# A nanobody against ribosomal protein uL23

The nanobody in this study covered a surface of the large ribosomal subunit protein uL23, from the Terrabacteria group, where the end of a helix ran into a loop. Beside it lay a short strand and residues from near both ends of the chain, giving a mixture of nonpolar side chains, charged groups and exposed backbone.

Target sequence: MNIHEIIRRPILTEKSVRGNEAGKYTFEVAPGANKLAVKQAVEGIFSVQVRKVNVINIPGRVRRRGRYTYTSARMRKAIVTLAPGQKIDLESLT

Starting nanobody, 116 residues: EVQLQASGGGLVQAGGSLRLSCAASRSITSFINMGWYRQAPGKQRELVASIARNGNTFYPDSVKGRFAISRDNAENTVYLQMNSLKPEDTAVYYCNTHDRRFREFWGQGTQVTVSS

Modelled complex:
């Protein structure tokens, strides 16, 4: 459990931050994390009511750095929708 | 690096009450949350209460209205008040916390047994 925790980090992009105003929060999650595991982790960590979880696998992409190519790392993310009136203070996490 | 010590378990009759304590080796204001979980034999560990840094609490429906989590920052201790206990509440109870990097730390469990 301690080595492979479900919630790894918040994902903060322009799109995901806009979603926060609508009660949607995006996290990088452990490989194989399912919706129930993510819901339970978020409810435990942040003490919020979770209404919905969507999980998405982001495949690695072929990228170039100078004359070299490589495949970027795969990532699993979750978009967590909170019950109305609930919010997570992501700035306190820095 | 963080030590958590859970205590207060015991044997109680259905309808009774218990208060669990979780003492931390460091100031609990340095954590993003504190939580109580339980595990009955043959079952998965489940959340029963949590409290966030901002004071928000969460309870699953199975214990809502019967359990109350609180904290005392001066004592570095988190409590779980368990009222109207049922035989289904019989389990080993664990406290945990997370730091700002979401690293998870667990205390040792305390046994709660509710007889009918």
């Amino acid at each position: 459990m301690n080595i492979h925790e479900i919630i790894r980090r918040p994902i903060l992009t322009e799109k995901s931050v806009r979603g926060n105003e609508a009660g949607k929060y995006t996290f990088e999650v452990a490989p194989g994390a399912n919706k129930l595991a993510v819901k339970q982790a978020v409810e435990g960590i942040f003490s919020v009511q979770v209404r919905k979880v969507n999980v998405i696998n982001i495949p690695g992409r072929v990228r170039r750095r100078g004359r070299y190519t490589y495949t970027s790392a795969r990532m699993r993310k979750a978009i967590v929708t909170l019950a109305p009136g609930q919010k997570i203070d992501l700035e306190s996490l820095t | 690096e963080v030590q958590l010590q859970a205590s207060g378990g015991g044997l109680v009759q259905a309808g009774g009450s218990l208060r669990l304590s979780c003492a931390a080796s460091r100031s609990i204001t340095s954590f993003i949350n504190m939580g109580w979980y339980r595990q009955a034999p043959g079952k998965q560990r489940e959340l029963v209460a949590s409290i966030a840094r901002n004071g928000n609490t969460f309870y699953p429906d199975s214990v809502k209205g019967r359990f109350a989590i609180s904290r005392d920052n001066a004592e570095n201790t988190v409590y779980l008040q368990m009222n109207s206990l049922k035989p289904e509440d019989t389990a080993v109870y664990y406290c945990n916390t997370h730091d700002r990097r979401f690293r998870e730390f667990w205390g040792q469990g305390t046994q709660v047994t509710v007889s009918s």

All structures were computed, and every binding outcome was a prediction from those models, not a measurement. Numbering ran sequentially along each chain and followed no antibody scheme.

In the starting model, the binder's CDR2 loop met the target from Glu43 to Gln49, and CDR1 touched target Gly44, Ile45 and Leu93. CDR3 set Phe102 against a largely nonpolar patch and Glu104 against target Glu5. Each step made one or more replacements in the template, meaning the best design up to that point.

## CDR2 and the loop after the helix

In step 1, Asn56Arg in CDR2 was predicted to favor binding. The asparagine had only grazed target Ser47, whereas the arginine packed against it and hydrogen-bonded to the backbone of target Phe46, Ser47 and Lys87. The longer side chain probably helped by reaching backbone groups too distant for asparagine. The binder's framework also gained packing on target Gln40, and Arg56 entered the template.

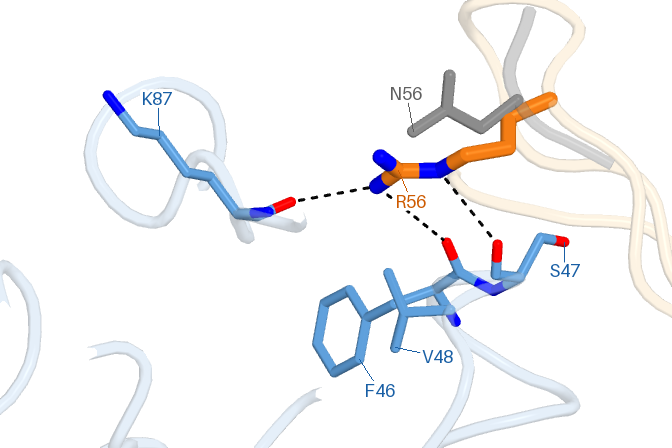
Asn56Arg near target Phe46, Ser47 and Lys87, with the old side chain in gray, the new one in orange and target residues in blue. Here and below, any dashes link polar atoms that lie close in one sampled model; the description keeps to bonds found in a majority of the models.

With Ala52Thr/Phe58Ile/Arg100Leu, in step 2, the modelled binder held the target far more loosely. In CDR2, position 52 traded a backbone hydrogen bond to target Ser47 for packing on Phe46, while Ile58 kept target Ser47 and Val48 but lost Glu43 and Gln49. Position 100 in CDR3 made little contact either way. The framework also lost its hold on target Gln40, but no single replacement could be blamed.

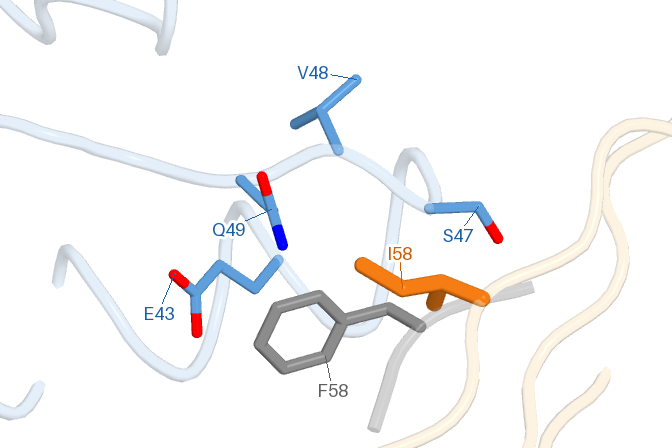
Phe58Ile beside target Glu43, Ser47, Val48 and Gln49.

## CDR3 and the target's N-terminal segment

Adding Phe102Tyr in step 3 was expected to leave binding about the same. The phenylalanine had lain against target Ile7, Arg8, Arg9, Pro10, Ile45, Phe46 and Leu93, and tyrosine kept all but Arg8 and Leu93. The patch apparently tolerated a hydroxyl without rewarding it, and the template retained Phe102.

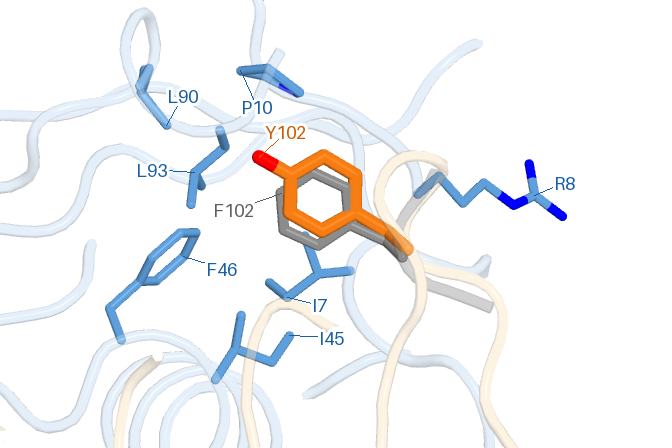
Phe102Tyr among target Ile7, Pro10, Ile45, Phe46 and Leu93.

Step 4, Arg103Glu, gave a loss in predicted affinity. Both side chains only brushed target Glu5, but binder Glu104 stopped packing on that residue, and binder Arg56 lost its bond to the backbone of target Phe46. Repulsion was a plausible cause, since a negative charge had replaced a positive one near two glutamates.

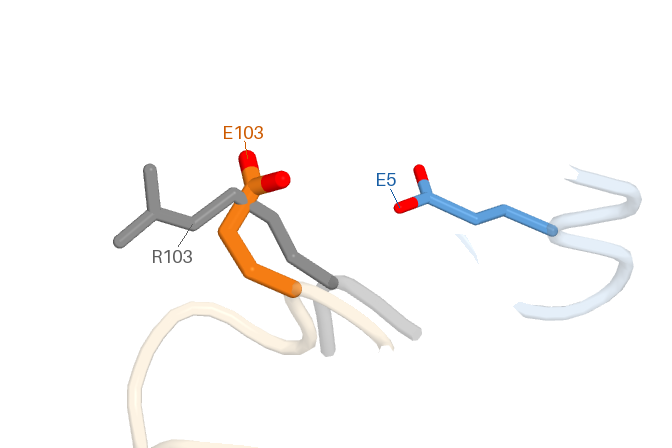
Arg103Glu next to target Glu5.

## The helix end and the neighboring patch

Computed binding was severely impaired in step 5 by Asn33Leu/His98Phe. In the template, Asn33 of CDR1 had hydrogen-bonded to the backbone of target Gly44, and both it and His98 of CDR3 had rested on target Ile45. Leucine could not supply that bond, but the variant could not be placed reliably on the target, so the cause remained open.

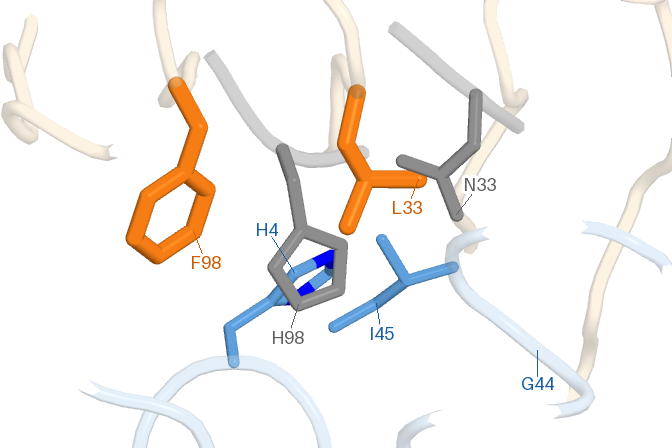
Asn33Leu/His98Phe with target His4, Gly44 and Ile45.

Relative to the template, Ser50Arg/Phe58Lys in step 6 made the predicted interaction much weaker. The small Ser50 of CDR2 had sat against target Gly44, hydrogen-bonding to the Glu43 backbone and to Ser47, with the binder's Phe58 ring covering the adjoining loop. Two long, charged side chains may have fitted this close approach poorly, although no trustworthy pose emerged to show it.

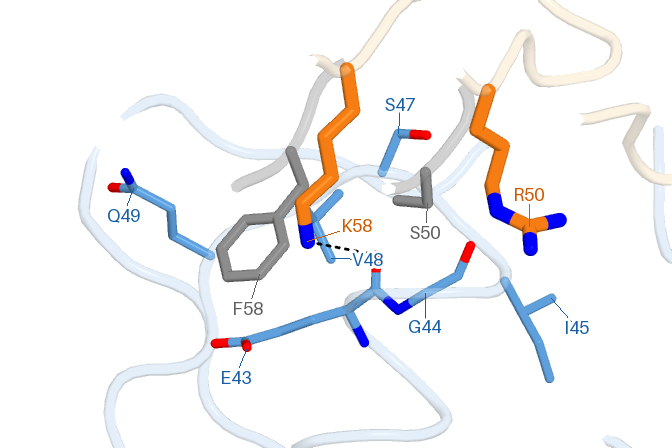
Ser50Arg/Phe58Lys near target Glu43, Gly44, Ser47 and Gln49.

In step 7, Phe102Trp in CDR3 disfavored binding in the model. Tryptophan still touched target Ile7, Pro10, Ile45, Phe46 and Leu93, but gave up Arg8 and Arg9 on the strand. Since tyrosine had been tolerated, the larger double ring may have exceeded what the patch could comfortably seat.

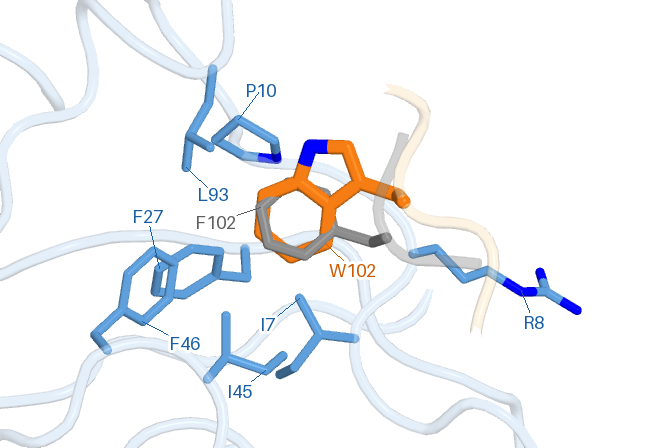
Phe102Trp among target Ile7, Pro10, Phe27, Ile45, Phe46 and Leu93.

## The rim toward the target's C-terminus

With Phe31Met/Met34Phe/Asn54Arg, in step 8, the binder was predicted to hold the target more tightly. None of the original residues had made a steady contact. Afterward, in CDR1, Met31 still made none and Phe34 only skimmed target Gly44, but Arg54 in CDR2 formed a salt bridge with target Asp89. Binder Arg53 also gained a hydrogen bond to the backbone of target Ser92. The charge pair offered a plausible explanation, though it was never tested alone, and all three replacements joined the template.

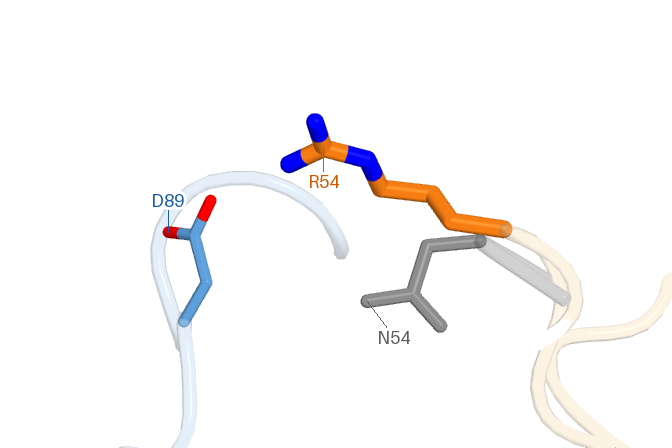
Asn54Arg with target Asp89.

## Position 50 and the surrounding contacts

Introducing Ser50Asp in step 9 was expected to weaken binding greatly. Serine had bonded to both the backbone of target Glu43 and target Ser47, whereas the aspartate variant had no dependable pose. A carboxylate cannot donate a hydrogen bond to a backbone carbonyl and is costly to bury, either of which could have contributed.

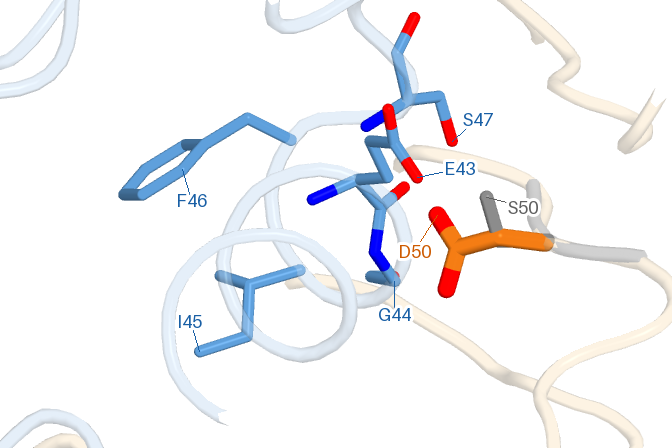
Ser50Asp laid onto the earlier design's pose, beside target Glu43, Gly44 and Ser47.

Step 10, Ser50Thr, produced a large loss in computed affinity. Threonine kept the hydrogen bond to target Ser47, but bonded to the backbone of Gly44 in place of Glu43. Despite some new contacts elsewhere, binder Ile32 lost its packing on target Ile45, and binder Leu47 and Arg56 lost hydrogen bonds to target Gln40 and Ser47, respectively. A hydroxyl alone was thus insufficient, and one extra methyl group seemed enough to disturb the fit.

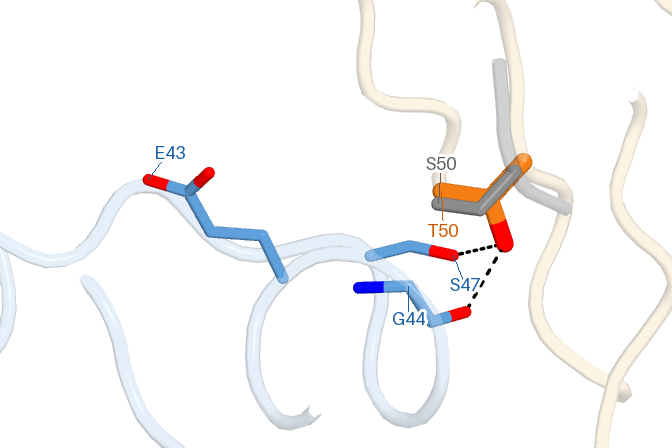
Ser50Thr with target Glu43, Gly44 and Ser47.

Predicted binding was badly impaired for Ser50Thr/Phe58Tyr/Phe102Val in step 11. The original residues had spanned the target's helix end, loop and nonpolar patch, and the model was too uncertain to assign new contacts. Ser50Thr had already been very costly alone, so little could be learned about the other two replacements.

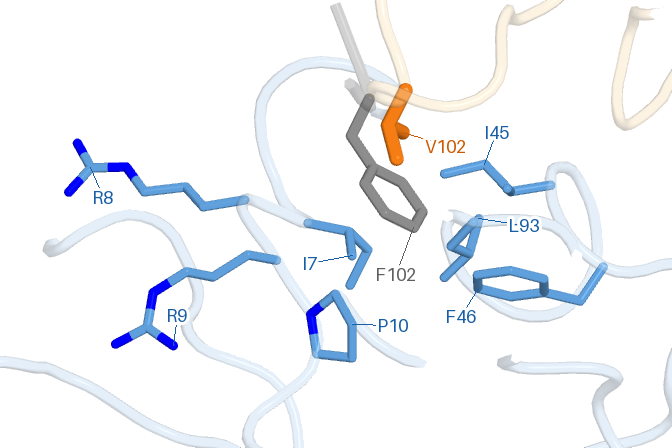
Phe102Val near target Ile7, Arg9, Pro10, Ile45 and Leu93.

Compared with the template, Ile32Trp/Ser50Val/Phe102Arg in step 12 made the modelled interaction far weaker. Ile32 of CDR1 had packed against target Ile45 and Leu93, both also touched by binder Phe102. The variant brought bulk and charge to this nonpolar surface while removing the binder's Ser50 hydroxyl. Any of these might have mattered, and no reliable arrangement was found.

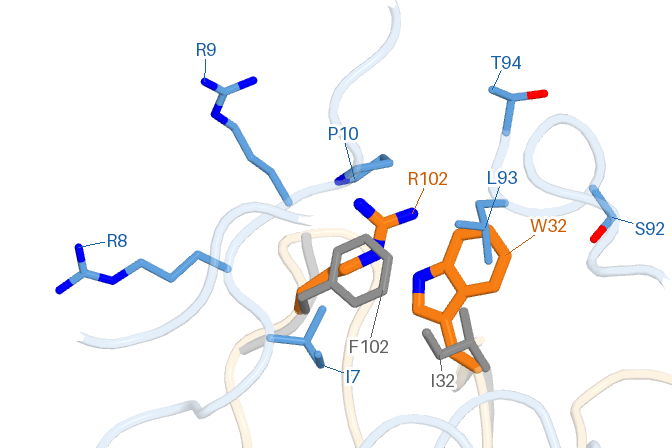
Phe102Arg and Ile32Trp laid onto the earlier design's pose, near target Ile7, Arg9, Ser92 and Leu93.

In step 13, Ser50Ile/Arg53Lys in CDR2 was predicted to disfavor binding strongly. Isoleucine had no hydroxyl for the bonds to target Glu43 and Ser47, and lysine replaced the arginine that had reached the backbone of target Ser92. The new contacts were unresolved. Earlier steps cast suspicion on position 50 without clearing Arg53Lys.

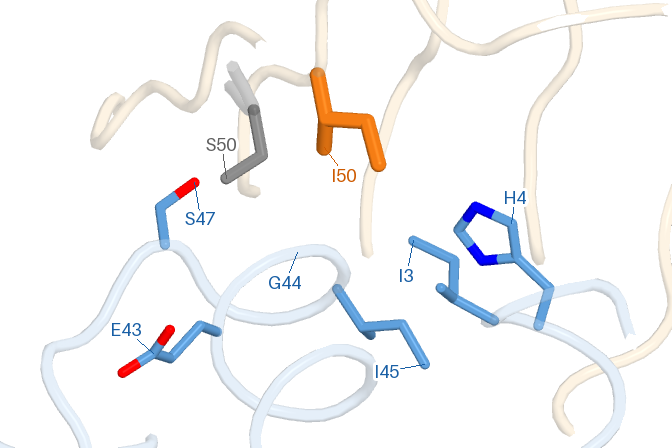
Ser50Ile with target Glu43, Gly44, Ile45 and Ser47.

## Across the CDR2 and CDR3 faces

With Phe58Leu/Glu104Gly, in step 14, the binder was expected to hold the target more loosely. Leu58 preserved packing on target Glu43, Ser47 and Val48 but no longer reached Gln49. Gly104 lost both the backbone hydrogen bond and the packing with target Glu5, leaving a faint touch on His4, and binder Arg53 lost its bond to target Ser92. Either shortened side chain could have been responsible.

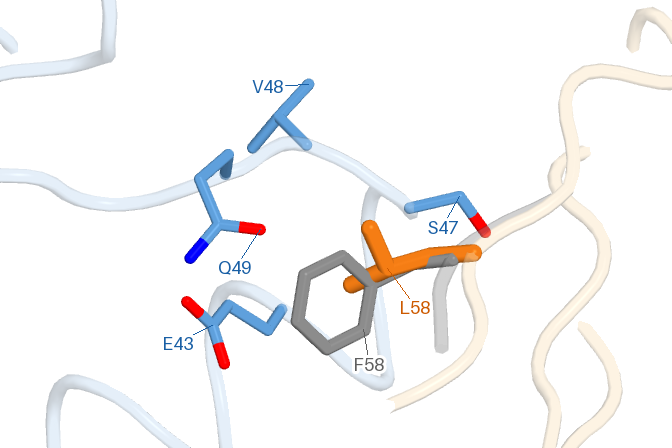
Phe58Leu beside target Glu43, Ser47, Val48 and Gln49.

Adding Asn33Gly/Phe102Leu in step 15 made predicted binding tighter. Gly33 gave up the hydrogen bond to target Gly44 and scarcely met Ile45, while Leu102 retained only target Arg9 and Leu93. Binder Ser50, Arg53 and Arg56 lost some hydrogen bonding too, but binder Arg100 now packed on target Thr94 and formed a backbone-to-backbone hydrogen bond with it.

These contacts did not readily explain the gain. Perhaps the smaller side chains let CDR3 settle against the target's C-terminus. Both replacements entered the template, with their separate contributions unknown.

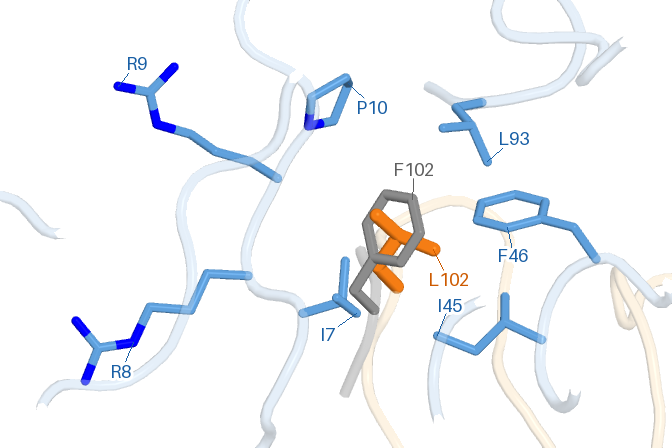
Phe102Leu among target Ile7, Arg9, Pro10, Ile45, Phe46 and Leu93.

Step 16, Arg56Gln, brought essentially no change in predicted affinity. Glutamine kept the packing on target Ser47 and the bond to its backbone, and exchanged the bonds to target Phe46 and Lys87 for one to Gln86. Together with step 1, this suggested that reach and hydrogen bonding mattered more here than positive charge. The template kept Arg56.

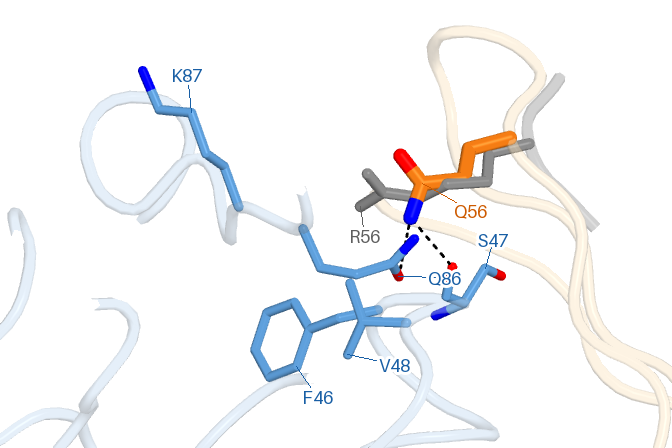
Arg56Gln near target Phe46, Ser47, Gln86 and Lys87.

Modelled binding was greatly impaired in step 17 by Ser50Gln/Ile51Val. Binder Ser50 had still bridged target Glu43 and Ser47, and the backbone of binder Ile51 had also bonded to Ser47. The variant's placement was too doubtful to interpret. Valine could in principle have kept a backbone bond, so crowding by glutamine seemed the likelier cause, though it was not isolated.

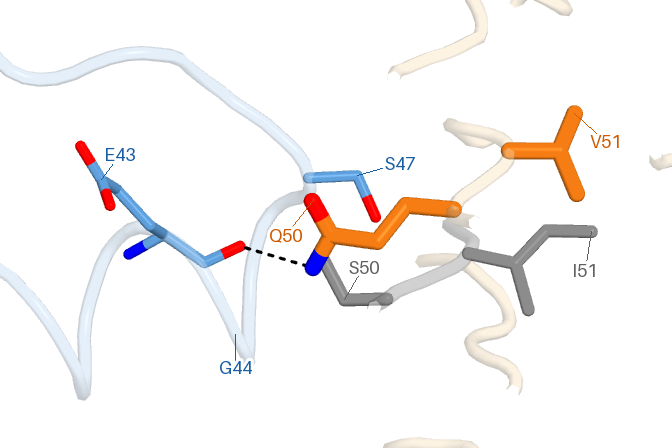
Ser50Gln/Ile51Val with target Glu43, Gly44 and Ser47.

## The whole interface

The best design was the template from step 15, carrying Phe31Met/Asn33Gly/Met34Phe/Asn54Arg/Asn56Arg/Phe102Leu. It was predicted to bind far better than the starting nanobody, and its interface was modelled with confidence.

Final sequence: EVQLQASGGGLVQAGGSLRLSCAASRSITSMIGFGWYRQAPGKQRELVASIARRGRTFYPDSVKGRFAISRDNAENTVYLQMNSLKPEDTAVYYCNTHDRRLREFWGQGTQVTVSS

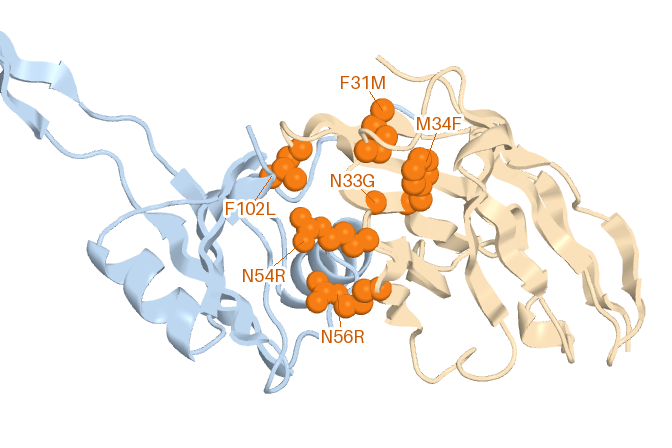
The final complex, with the target in pale blue, the binder in pale orange and side chains that differ from the start as orange spheres.

The predictions favored a binder whose CDR2 closely followed the target's helix end and loop, from Glu43 to Gln49. They preferred serine at binder position 50, since every variant lacking it fared far worse, even with threonine. Position 56 suited a long hydrogen-bonding side chain, arginine or glutamine, able to reach target Ser47. Binder Phe58 and Glu104 were best retained, although they were only ever changed alongside other replacements.

Around this center, binder Ile32 and His98 covered target Ile45, framework Tyr37 and Leu47 held target Gln40, and binder Arg100 met target Thr94. The models favored the set of replacements that put Arg54 opposite target Asp89, and a moderately sized, largely nonpolar side chain at 102, with leucine doing best when paired with Gly33. They argued against added bulk or charge at 50, tryptophan at 102, glutamate at 103, and the pairing of Leu33 with Phe98.